Scientist: The target is the archaeal small ribosomal subunit protein eS24: MMEVKLVSRSKNPFFNREEVEFVVEHEGEGTPNRVEVRRKLAALLNVSLDQVFIRKIETEYGVGQSKGVARVYSSKDVALQIEPDYLINRNLGDESKGAA

The starting antibody Fv, numbered sequentially along each chain, is: VH: QVQLVQSGAEVKKPGASVKVSCKASGYTFTDSIINWVRQATGQGLEWMGGMFPSSGETGYAQKFQGRVTMTTNTAISTAYMELSSLRSEDTAVYYCVRGVNASPNLPPFWALEPWGQGTLVTVSS VL: QSVLTQPPSASGTPGQRVTISCSGSSSILGRRLVSWYQQLPGTAPKLLIYSNNKRPSGVPDRFSGSKSGTSASLAIGGLQSEDEADYYCAALDDSDEYHLVFGGGTRLTVL

Modelled complex:
């Protein structure tokens, strides 16, 4: 069973966003599903899914643990003006797939 | 009145460093970004970097990364910009300027006002 | 890397309308808010327009701004001799860190 835990949250005042560090514990399971991780983060942070943008998830080989960084914006509109295109497509493309 | 008052003109030799101060008044210093912008004679405006005083977080233009350090002393509402390894092409007027978030319901937008009066730094042998 | 491009000069006669353009990439001007600055000879710049099209208190309504697609525009109606100055656009660049860029500036001459 995959568990997501928040490690730290800090405000970035330049962009009115939160910088979030998290850990995914997935011992006995394969690589974490980014869609599922993003949904769990949104739930833990009590925000809408479209406010959460995962920058990276790095899995440690053989440890069953991954570390990640995400950014949380006050709205989707703010995120779309700040995040680079590849991260917008990666995160919002996941929403499209999840809706199916 | 919101006001930014900068330290006086400096004359430096190549290889030296300069530290320009910018004293703020008329607003809560920790609520706004301080930016540094320079302008060589007859040239355009060049953003050097900015700093958010309450967190100490900085953003530097890549051109100045490794040569510029921006700091504050919040107790006296003063910002500092230090530029090291000076060259003749660093001769310019250096401005501090407040960045104000003018859009509470949109992406943060940092309008630049007011500007300090400018500090001429001349680098000559 | 993002560059905001302005014409190096513009001119008009008193009473005319002049526009100054600011062009950039879709990743900058397609997404970022634009501000405009006026620099009178021998002075520090002054905020003229923010959030694409808003005027701060004290700026005459003959100054207006707009943004469409990858282009922003400053319009000066009813041109006056005191409008002779350098004009700069600015925006955040296309990075996800705080980085500001200025256009190269436009020198406006009032004939």
């Amino acid at each position: 069973m995959m568990e997501v835990k928040l490690v730290s949250r800090s405000k970035n005042p330049f962009f009115n966003r939160e910088e979030v560090e998290f850990v995914v514990e997935h011992e006995g399971e394969g690589t974490p599903n980014r869609v599922e991780v993003r949904r769990k983060l949104a739930a833990l942070l009590n925000v809408s899914l479209d406010q959460v943008f995962i920058r990276k998830i790095e899995t440690e080989y053989g440890v069953g643990q991954s570390k990640g960084v995400a950014r949380v914006y006050s709205s989707k509109d703010v995120a779309l003006q700040i995040e680079p295109d590849y991260l917008i497509n990666r995160n919002l493309g996941d929403e499209s797939k999840g809706a199916a | 009145q919101v006001q930014l008052v900068q330290s006086g003109a400096e004359v430096k030799k190549p290889g030296a460093s300069v530290k320009v101060s910018c004293k703020a008044s008329g607003y809560t210093f920790t609520d706004s970004i301080i930016n540094w912008v320079r302008q060589a004679t007859g040239q355009g405006l060049e953003w050097m970097g900015g700093m958010f005083p309450s967190s100490g977080e900085t953003g530097y233009a890549q051109k100045f990364q490794g040569r510029v350090t921006m700091t504050t002393n919040t107790a006296i509402s003063t910002a500092y910009m230090e530029l090291s390894s000076l060259r003749s092409e660093d001769t310019a007027v250096y401005y501090c300027v407040r960045g104000v978030n003018a859009s509470p319901n949109l992406p943060p937008f940092w309008a630049l006002e007011p500007w300090g009066q400018g500090t001429l730094v001349t680098v000559s042998s | 890397q993002s560059v905001l491009t302005q014409p190096p000069s513009a001119s008009g006669t008193p009473g005319q309308r002049v526009t100054i353009s600011c062009s950039g990439s879709s990743s900058i001007l397609g997404r970022r808010l634009v501000s405009w600055y006026q620099q009178l000879p021998g002075t520090a710049p002054k905020l003229l327009i923010y959030s694409n099209n808003k005027r701060p208190s004290g700026v005459p309504d003959r100054f207006s701004g707009s943004k469409s697609g990858t282009s922003a525009s400053l319009a000066i109606g009813g041109l006056q001799s005191e409008d002779e100055a350098d004009y700069y656009c600015a925006a955040l660049d296309d990075s996800d860190e705080y980085h500001l860029v200025f256009g190269g500036g436009t020198r406006l001459t009032v004939l």

Where do they meet?

Colleague: All structures and effects here are predictions, with no binding measurements behind them. Heavy-chain Ile33, Phe52, Pro108 and Trp110 and light-chain Tyr98 surround a hydrophobic target loop of Pro13, Phe14 and Phe15. Light-chain Arg31 forms a salt bridge with target Asp85, while light-chain Asp96 pairs with target Arg55 and Arg71.

Scientist: What happens with heavy-chain P107L plus light-chain R32Q and E97M?

Colleague: The modelled interaction gets weaker. Originally, heavy-chain Pro107 rests against target Gln81, light-chain Arg32 hydrogen-bonds to that residue's backbone, and light-chain Glu97 pairs with target Arg71. The variant cannot be placed reliably, so its contacts are unknown. The starting design remains the current lead.

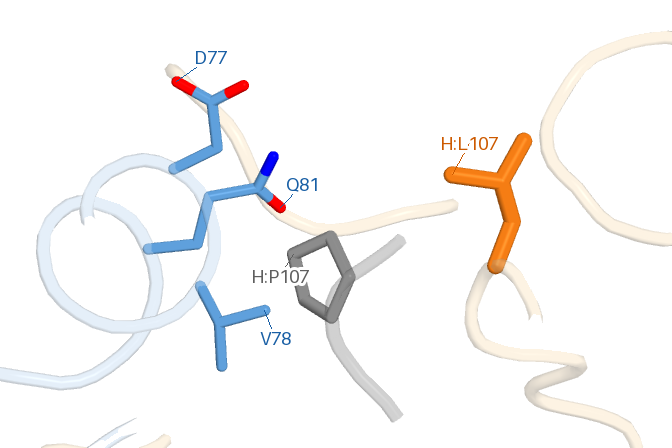
Heavy-chain P107L is laid onto the earlier pose, with the old side chain gray, the new one orange, and target Asp77, Val78 and Gln81 blue. The close-ups each come from a single predicted structure, whose polar contacts are dashed; the text goes by what most predictions agree on, which may be fewer bonds.

Scientist: And heavy-chain I33Q and L106T with light-chain Y98A?

Colleague: That design comes out behind in the prediction, with an uncertain pose. Heavy-chain Leu106 only grazes target Val78, but heavy-chain Ile33 covers target Phe14, and light-chain Tyr98 covers Phe14 and Phe15. Polar glutamine and tiny alanine probably suit those rings less well.

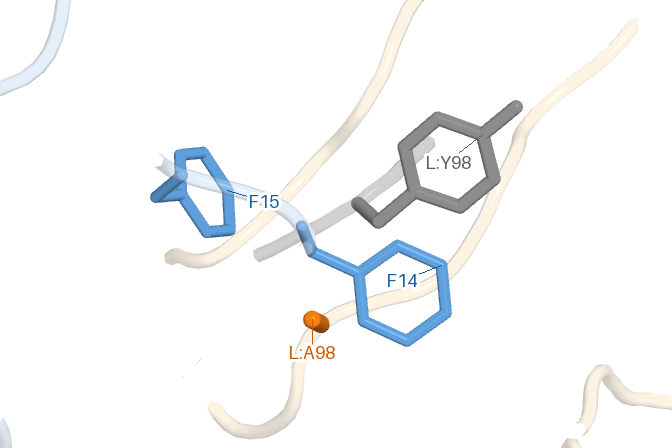
Light-chain Y98A is shown beside target Phe14 and Phe15.

Scientist: How about heavy-chain S32Y and F52Y with light-chain L33Y?

Colleague: The modelled interaction gets stronger, making this the current lead. Light-chain Tyr33 lies against target Gln81, which leucine hardly reached, so the broader ring may help. Heavy-chain Tyr52 keeps phenylalanine's contacts with target Pro13 and Phe14, while heavy-chain position 32 has no stable contact either way. Elsewhere, light-chain Leu92 gains packing against target Phe15.

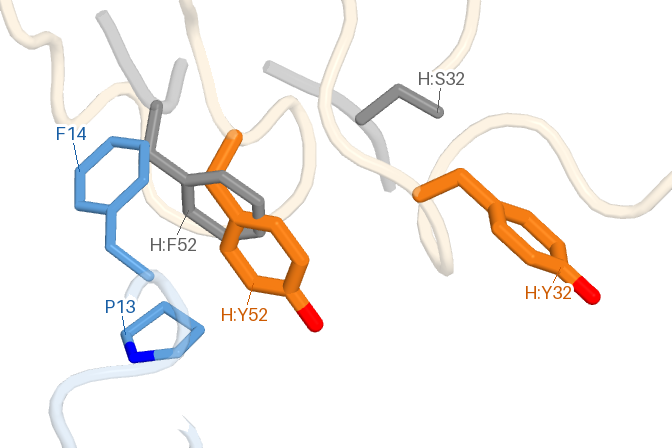
Heavy-chain F52Y and S32Y appear with target Pro13 and Phe14.

Scientist: What do heavy-chain P104S and P108I do in CDR-H3?

Colleague: They come out ahead in the prediction and are carried forward. Both prolines only skimmed the target in the preceding lead. Now the heavy-chain Ser104 backbone hydrogen-bonds to target Asn16, and heavy-chain Ile108 presses against the same residue. Proline restricts the backbone and lacks an amide hydrogen, so replacing it plausibly lets the loop fit more closely.

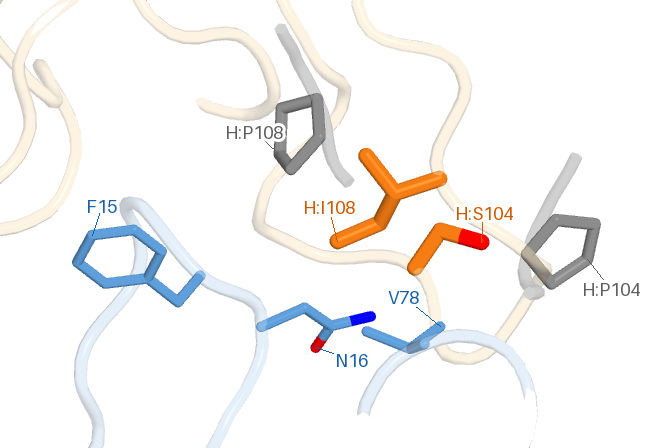
Heavy-chain P108I and P104S are shown with target Phe15, Asn16 and Val78, the old binder laid onto the new pose.

Scientist: What about heavy-chain S55D and V100H?

Colleague: The modelled interaction strengthens, and both join the current lead. Where valine made no lasting contact, heavy-chain His100 hydrogen-bonds to target Asn16 and the backbone of Pro13 and Phe14, and also leans on Phe14. Its compact ring can donate and accept hydrogen bonds, which seems to suit this loop. Heavy-chain Asp55 merely brushes target Pro13, so histidine is the likelier contributor, though the pair is not separated.

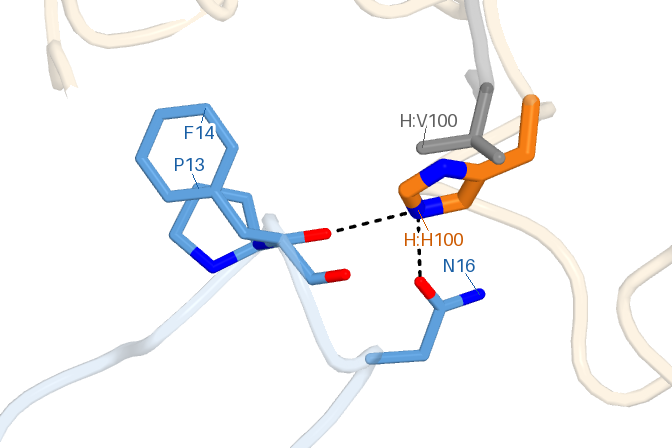
Heavy-chain V100H is drawn with target Pro13, Phe14 and Asn16.

Scientist: Suppose the heavy chain takes T58S, H100Y and L106A.

Colleague: The design falls behind in the prediction. Heavy-chain Tyr100 still packs against the target loop, but its backbone partners are Pro13 and Asn16, and neighboring CDR-H3 residues lose hydrogen bonds to target Asn16 and Ser74. The larger ring may displace them. Heavy-chain Ala106 also gives up a faint touch on target Val78, while heavy-chain position 58 stays marginal.

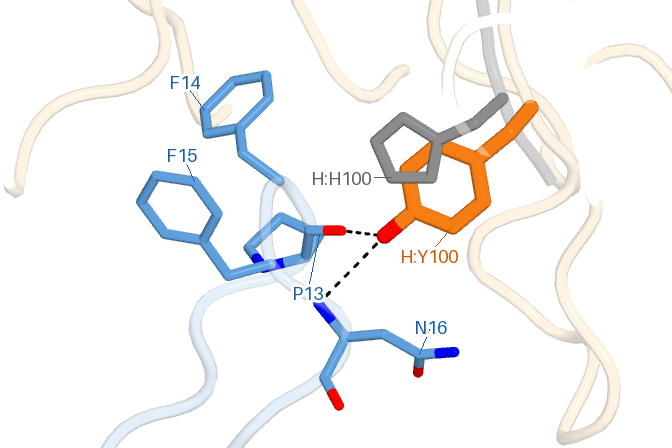
Heavy-chain H100Y appears beside target Pro13, Phe14, Phe15 and Asn16.

Scientist: And heavy-chain E57G and H100N with light-chain Y33Q?

Colleague: The modelled interaction gets much weaker. Heavy-chain Asn100 scarcely reaches the target loop, losing histidine's hydrogen bonds and packing, which suggests that polarity alone is insufficient. Heavy-chain Gly57 has no side chain to replace glutamate against target Pro13. Light-chain position 33 just grazes target Gln81 before and after.

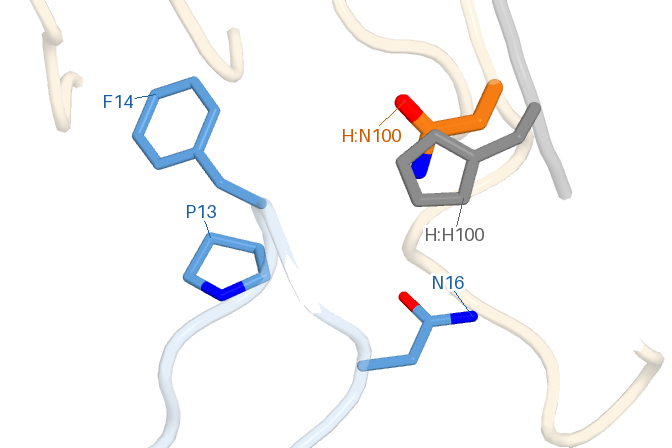
Heavy-chain H100N is shown with target Pro13, Phe14 and Asn16.

Scientist: How does heavy-chain P107N with light-chain Y98M fare?

Colleague: It comes out far behind in the prediction. Light-chain Met98 keeps contact with target Phe15 but loses Phe14, perhaps because a flexible chain cannot replace a flat ring. Heavy-chain position 107 stays loosely near target Val78, yet other CDR-H3 residues lose hydrogen bonds, so either substitution could be responsible.

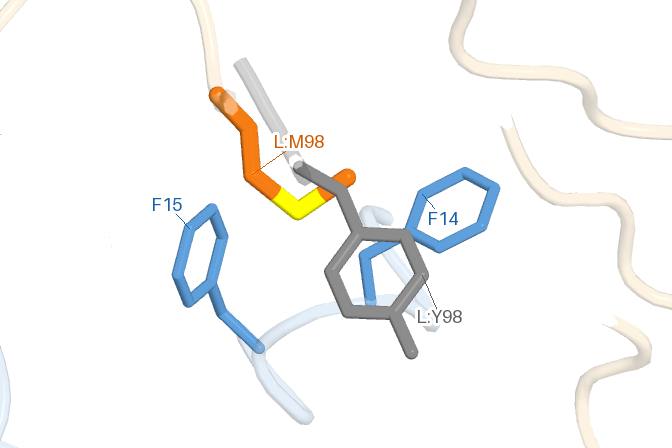
Light-chain Y98M is drawn beside target Phe14 and Phe15.

Scientist: What of heavy-chain I33L and I108V with light-chain E97I?

Colleague: The prediction is about level, so the current lead stays. Heavy-chain Val108 retains packing against target Asn16 and Val78, though its backbone bond to Gln81 goes. Heavy-chain Leu33 keeps target Phe14 while releasing Pro13, and light-chain position 97 remains peripheral. Similar hydrophobic side chains appear tolerable at these heavy-chain positions.

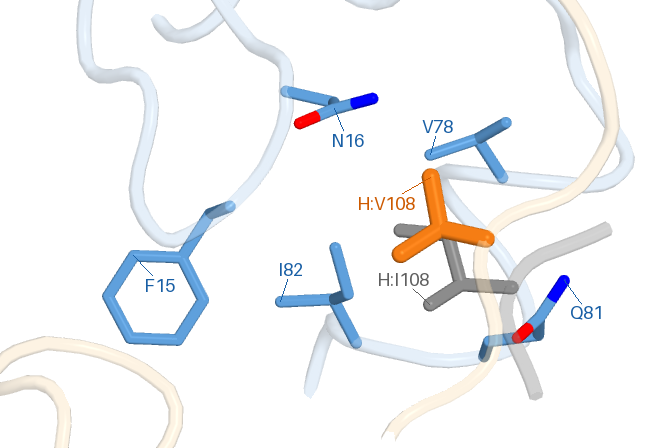
Heavy-chain I108V appears among target Phe15, Asn16, Val78, Gln81 and Ile82.

Scientist: And heavy-chain Y52Q and E57L with light-chain R31Q?

Colleague: These weaken the modelled interaction greatly. Light-chain Arg31 pairs with target Asp85 and hydrogen-bonds to the backbone of Leu80 and Glu83, whereas the shorter, neutral glutamine only skims that patch. Both heavy-chain replacements still contact target Pro13, so the arginine's loss is the most visible explanation, though it is not isolated.

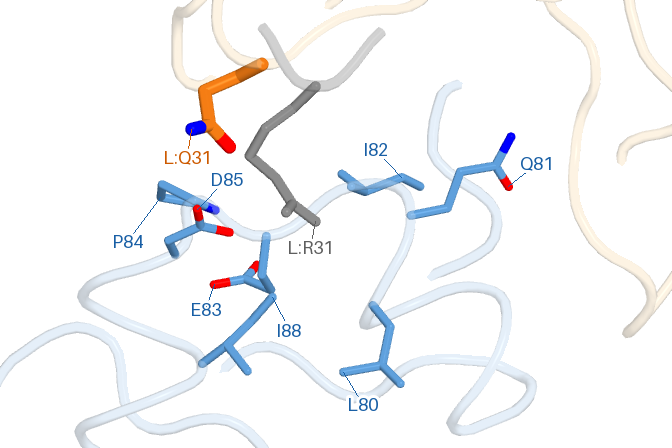
Light-chain R31Q is shown near target Leu80, Glu83 and Asp85.

Scientist: What follows from heavy-chain Y52D with light-chain I28L and D94S?

Colleague: The design ends up behind in the prediction. Heavy-chain Asp52 still meets target Pro13, but a small charged group is probably a poorer partner for proline than an aromatic face. Light-chain position 28 stays out of contact, and light-chain Ser94 gains only a faint touch on target Phe15.

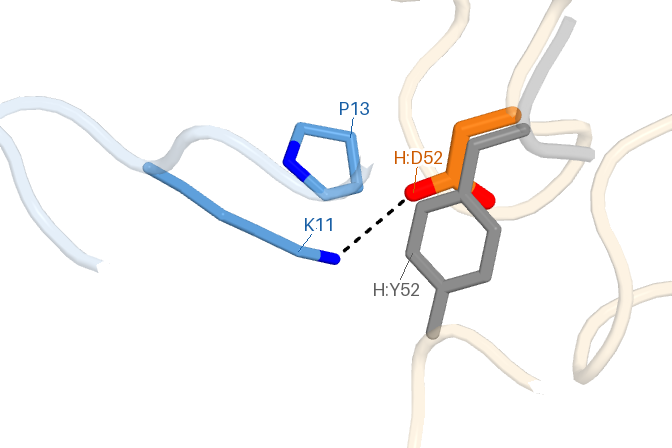
Heavy-chain Y52D is drawn with target Lys11 and Pro13.

Scientist: What about heavy-chain S104P and I108P with light-chain D94T?

Colleague: The modelled interaction becomes far weaker, and the pose shifts. Heavy-chain Pro104 loses the backbone bonds to target Asn16 and Ser74, heavy-chain Pro108 has no steady contact, and heavy-chain His100 lets go of target Pro13 and Phe14. Light-chain Thr94 only brushes target Ile82 and Pro84. The prolines probably disturb the shape of CDR-H3 as a whole.

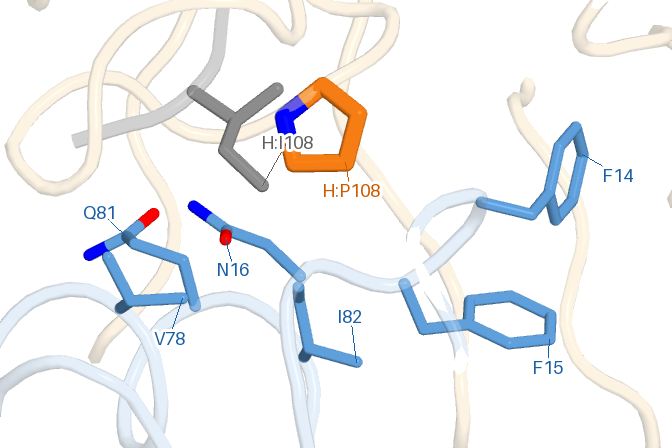
Heavy-chain I108P appears with target Phe15, Asn16, Val78 and Gln81.

Scientist: And light-chain R32K, Y33V and Y98W?

Colleague: That design trails the current lead in the prediction. Light-chain Trp98 holds target Phe14 but loses Phe15, and heavy-chain Ser104 loses its backbone hydrogen bonds. Light-chain positions 32 and 33 remain marginal near target Gln81. The bulkier ring may fit less well than tyrosine.

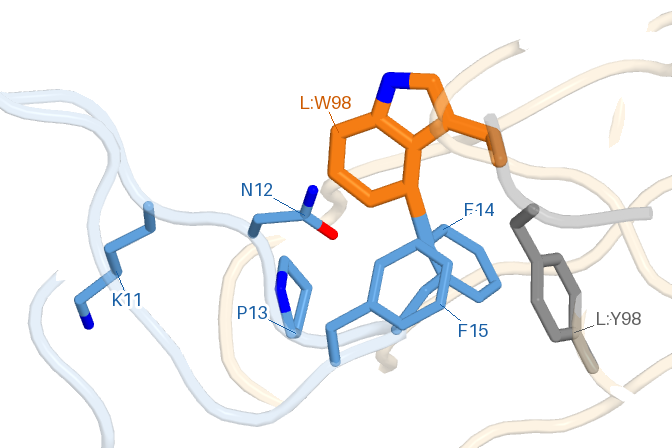
Light-chain Y98W is shown beside target Pro13, Phe14 and Phe15.

Scientist: How do heavy-chain Y52N and I108L compare?

Colleague: They come out far behind in the prediction, without a dependable pose. In the current lead, heavy-chain Tyr52 covers target Pro13 and heavy-chain Ile108 sits against target Asn16 and Val78. Losing the ring could matter, as could leucine's branching farther from the backbone than isoleucine's or valine's, but no new contacts are available to judge by.

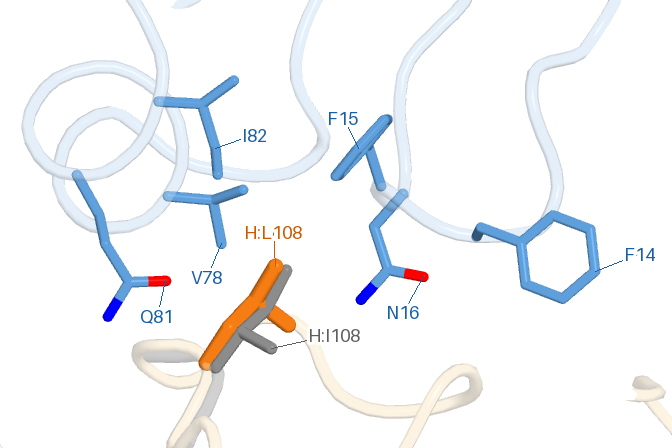
Heavy-chain I108L is drawn among target Phe15, Asn16, Val78 and Gln81.

Scientist: What happens with heavy-chain G50D and E57N?

Colleague: The modelled interaction weakens. Heavy-chain Asp50 presses on target Phe14, which glycine hardly met, and heavy-chain Asn57 moves from target Pro13 to Phe14. Meanwhile, heavy-chain His100 loses its bond to the Phe14 backbone. Placing a carboxylate against that hydrophobic ring may cost more than the added contact returns.

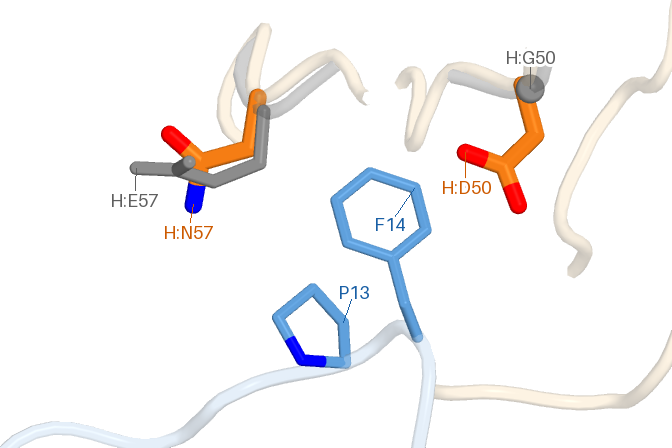
Heavy-chain E57N and G50D appear with target Pro13 and Phe14, the old binder laid onto the new pose.

Scientist: And heavy-chain N101D with light-chain G30R and D94S?

Colleague: This design comes out ahead in the prediction and becomes the current lead. Light-chain Arg30 forms a salt bridge with target Asp85, where glycine had no stable contact. Heavy-chain Asp101 keeps the backbone bond to target Asn16, and light-chain Ser94 grazes target Phe15. The new charge pair is a plausible cause, although CDR-H3 also rearranges its contacts, with heavy-chain Leu106 gaining a backbone bond to target Asn16 as heavy-chain His100 loses its bond there.

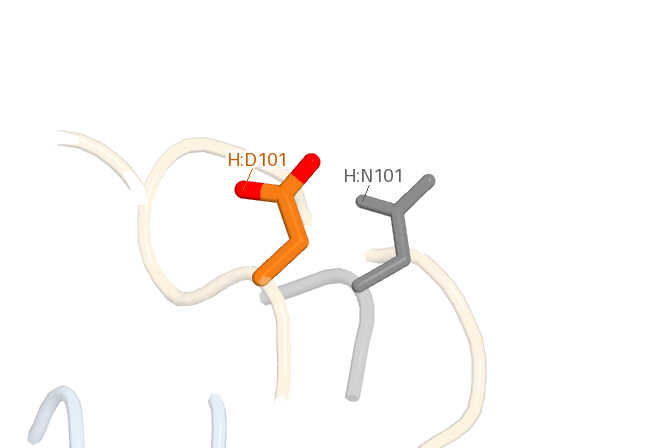
Heavy-chain N101D is shown with no target residue close enough to be drawn.

Scientist: What about heavy-chain S54G and L106G?

Colleague: The modelled interaction is essentially unchanged, and neither substitution is kept. Heavy-chain position 54 stays off the interface. Heavy-chain Gly106 preserves the bond to target Asn16, presumably because it uses the backbone and needs no side chain.

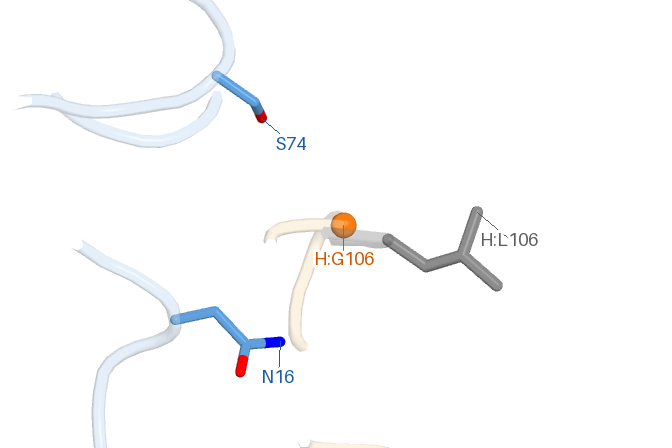
Heavy-chain L106G is drawn with target Asn16 and Ser74.

Scientist: Which design is best overall?

Colleague: The current lead, which comes out far ahead of the start in the prediction, with a confidently modelled interface. It carries heavy-chain S32Y, F52Y, S55D, V100H, N101D, P104S and P108I, plus light-chain G30R, L33Y and D94S.

Its sequence is: VH: QVQLVQSGAEVKKPGASVKVSCKASGYTFTDYIINWVRQATGQGLEWMGGMYPSDGETGYAQKFQGRVTMTTNTAISTAYMELSSLRSEDTAVYYCVRGHDASSNLPIFWALEPWGQGTLVTVSS VL: QSVLTQPPSASGTPGQRVTISCSGSSSILRRRYVSWYQQLPGTAPKLLIYSNNKRPSGVPDRFSGSKSGTSASLAIGGLQSEDEADYYCAALDSSDEYHLVFGGGTRLTVL

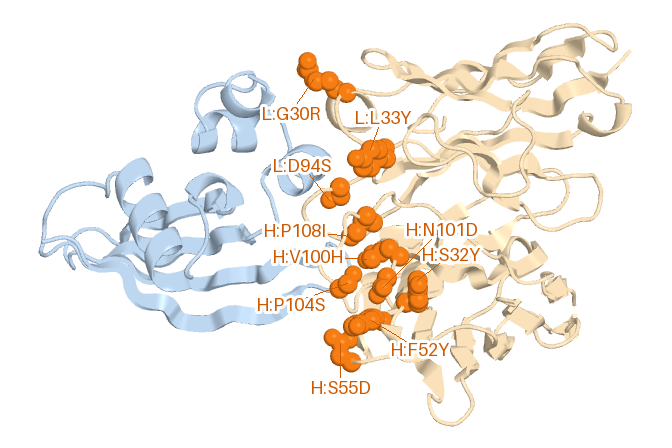
The whole final complex shows the target in pale blue and the binder in pale orange, with side chains that differ from the start as orange spheres.

Scientist: So what does this target want from a binder?

Colleague: Around target Pro13, Phe14 and Phe15, the predictions favor an aromatic ring at heavy-chain 52, an aliphatic side chain at heavy-chain 33, histidine at heavy-chain 100 and tyrosine at light-chain 98. At target Asn16, they favor CDR-H3 backbone hydrogen bonds, with isoleucine or valine at heavy-chain 108. Arginines at light-chain 30 and 31 complement target Asp85, and light-chain Asp96 complements target Arg55 and Arg71.

Because the substitutions come in groups, individual preferences remain inferences. Still, the predictions argue against prolines at heavy-chain 104 and 108, small polar residues at heavy-chain 52, an acid at heavy-chain 50, and replacing heavy-chain Glu57 or His100 or light-chain Arg31 or Tyr98.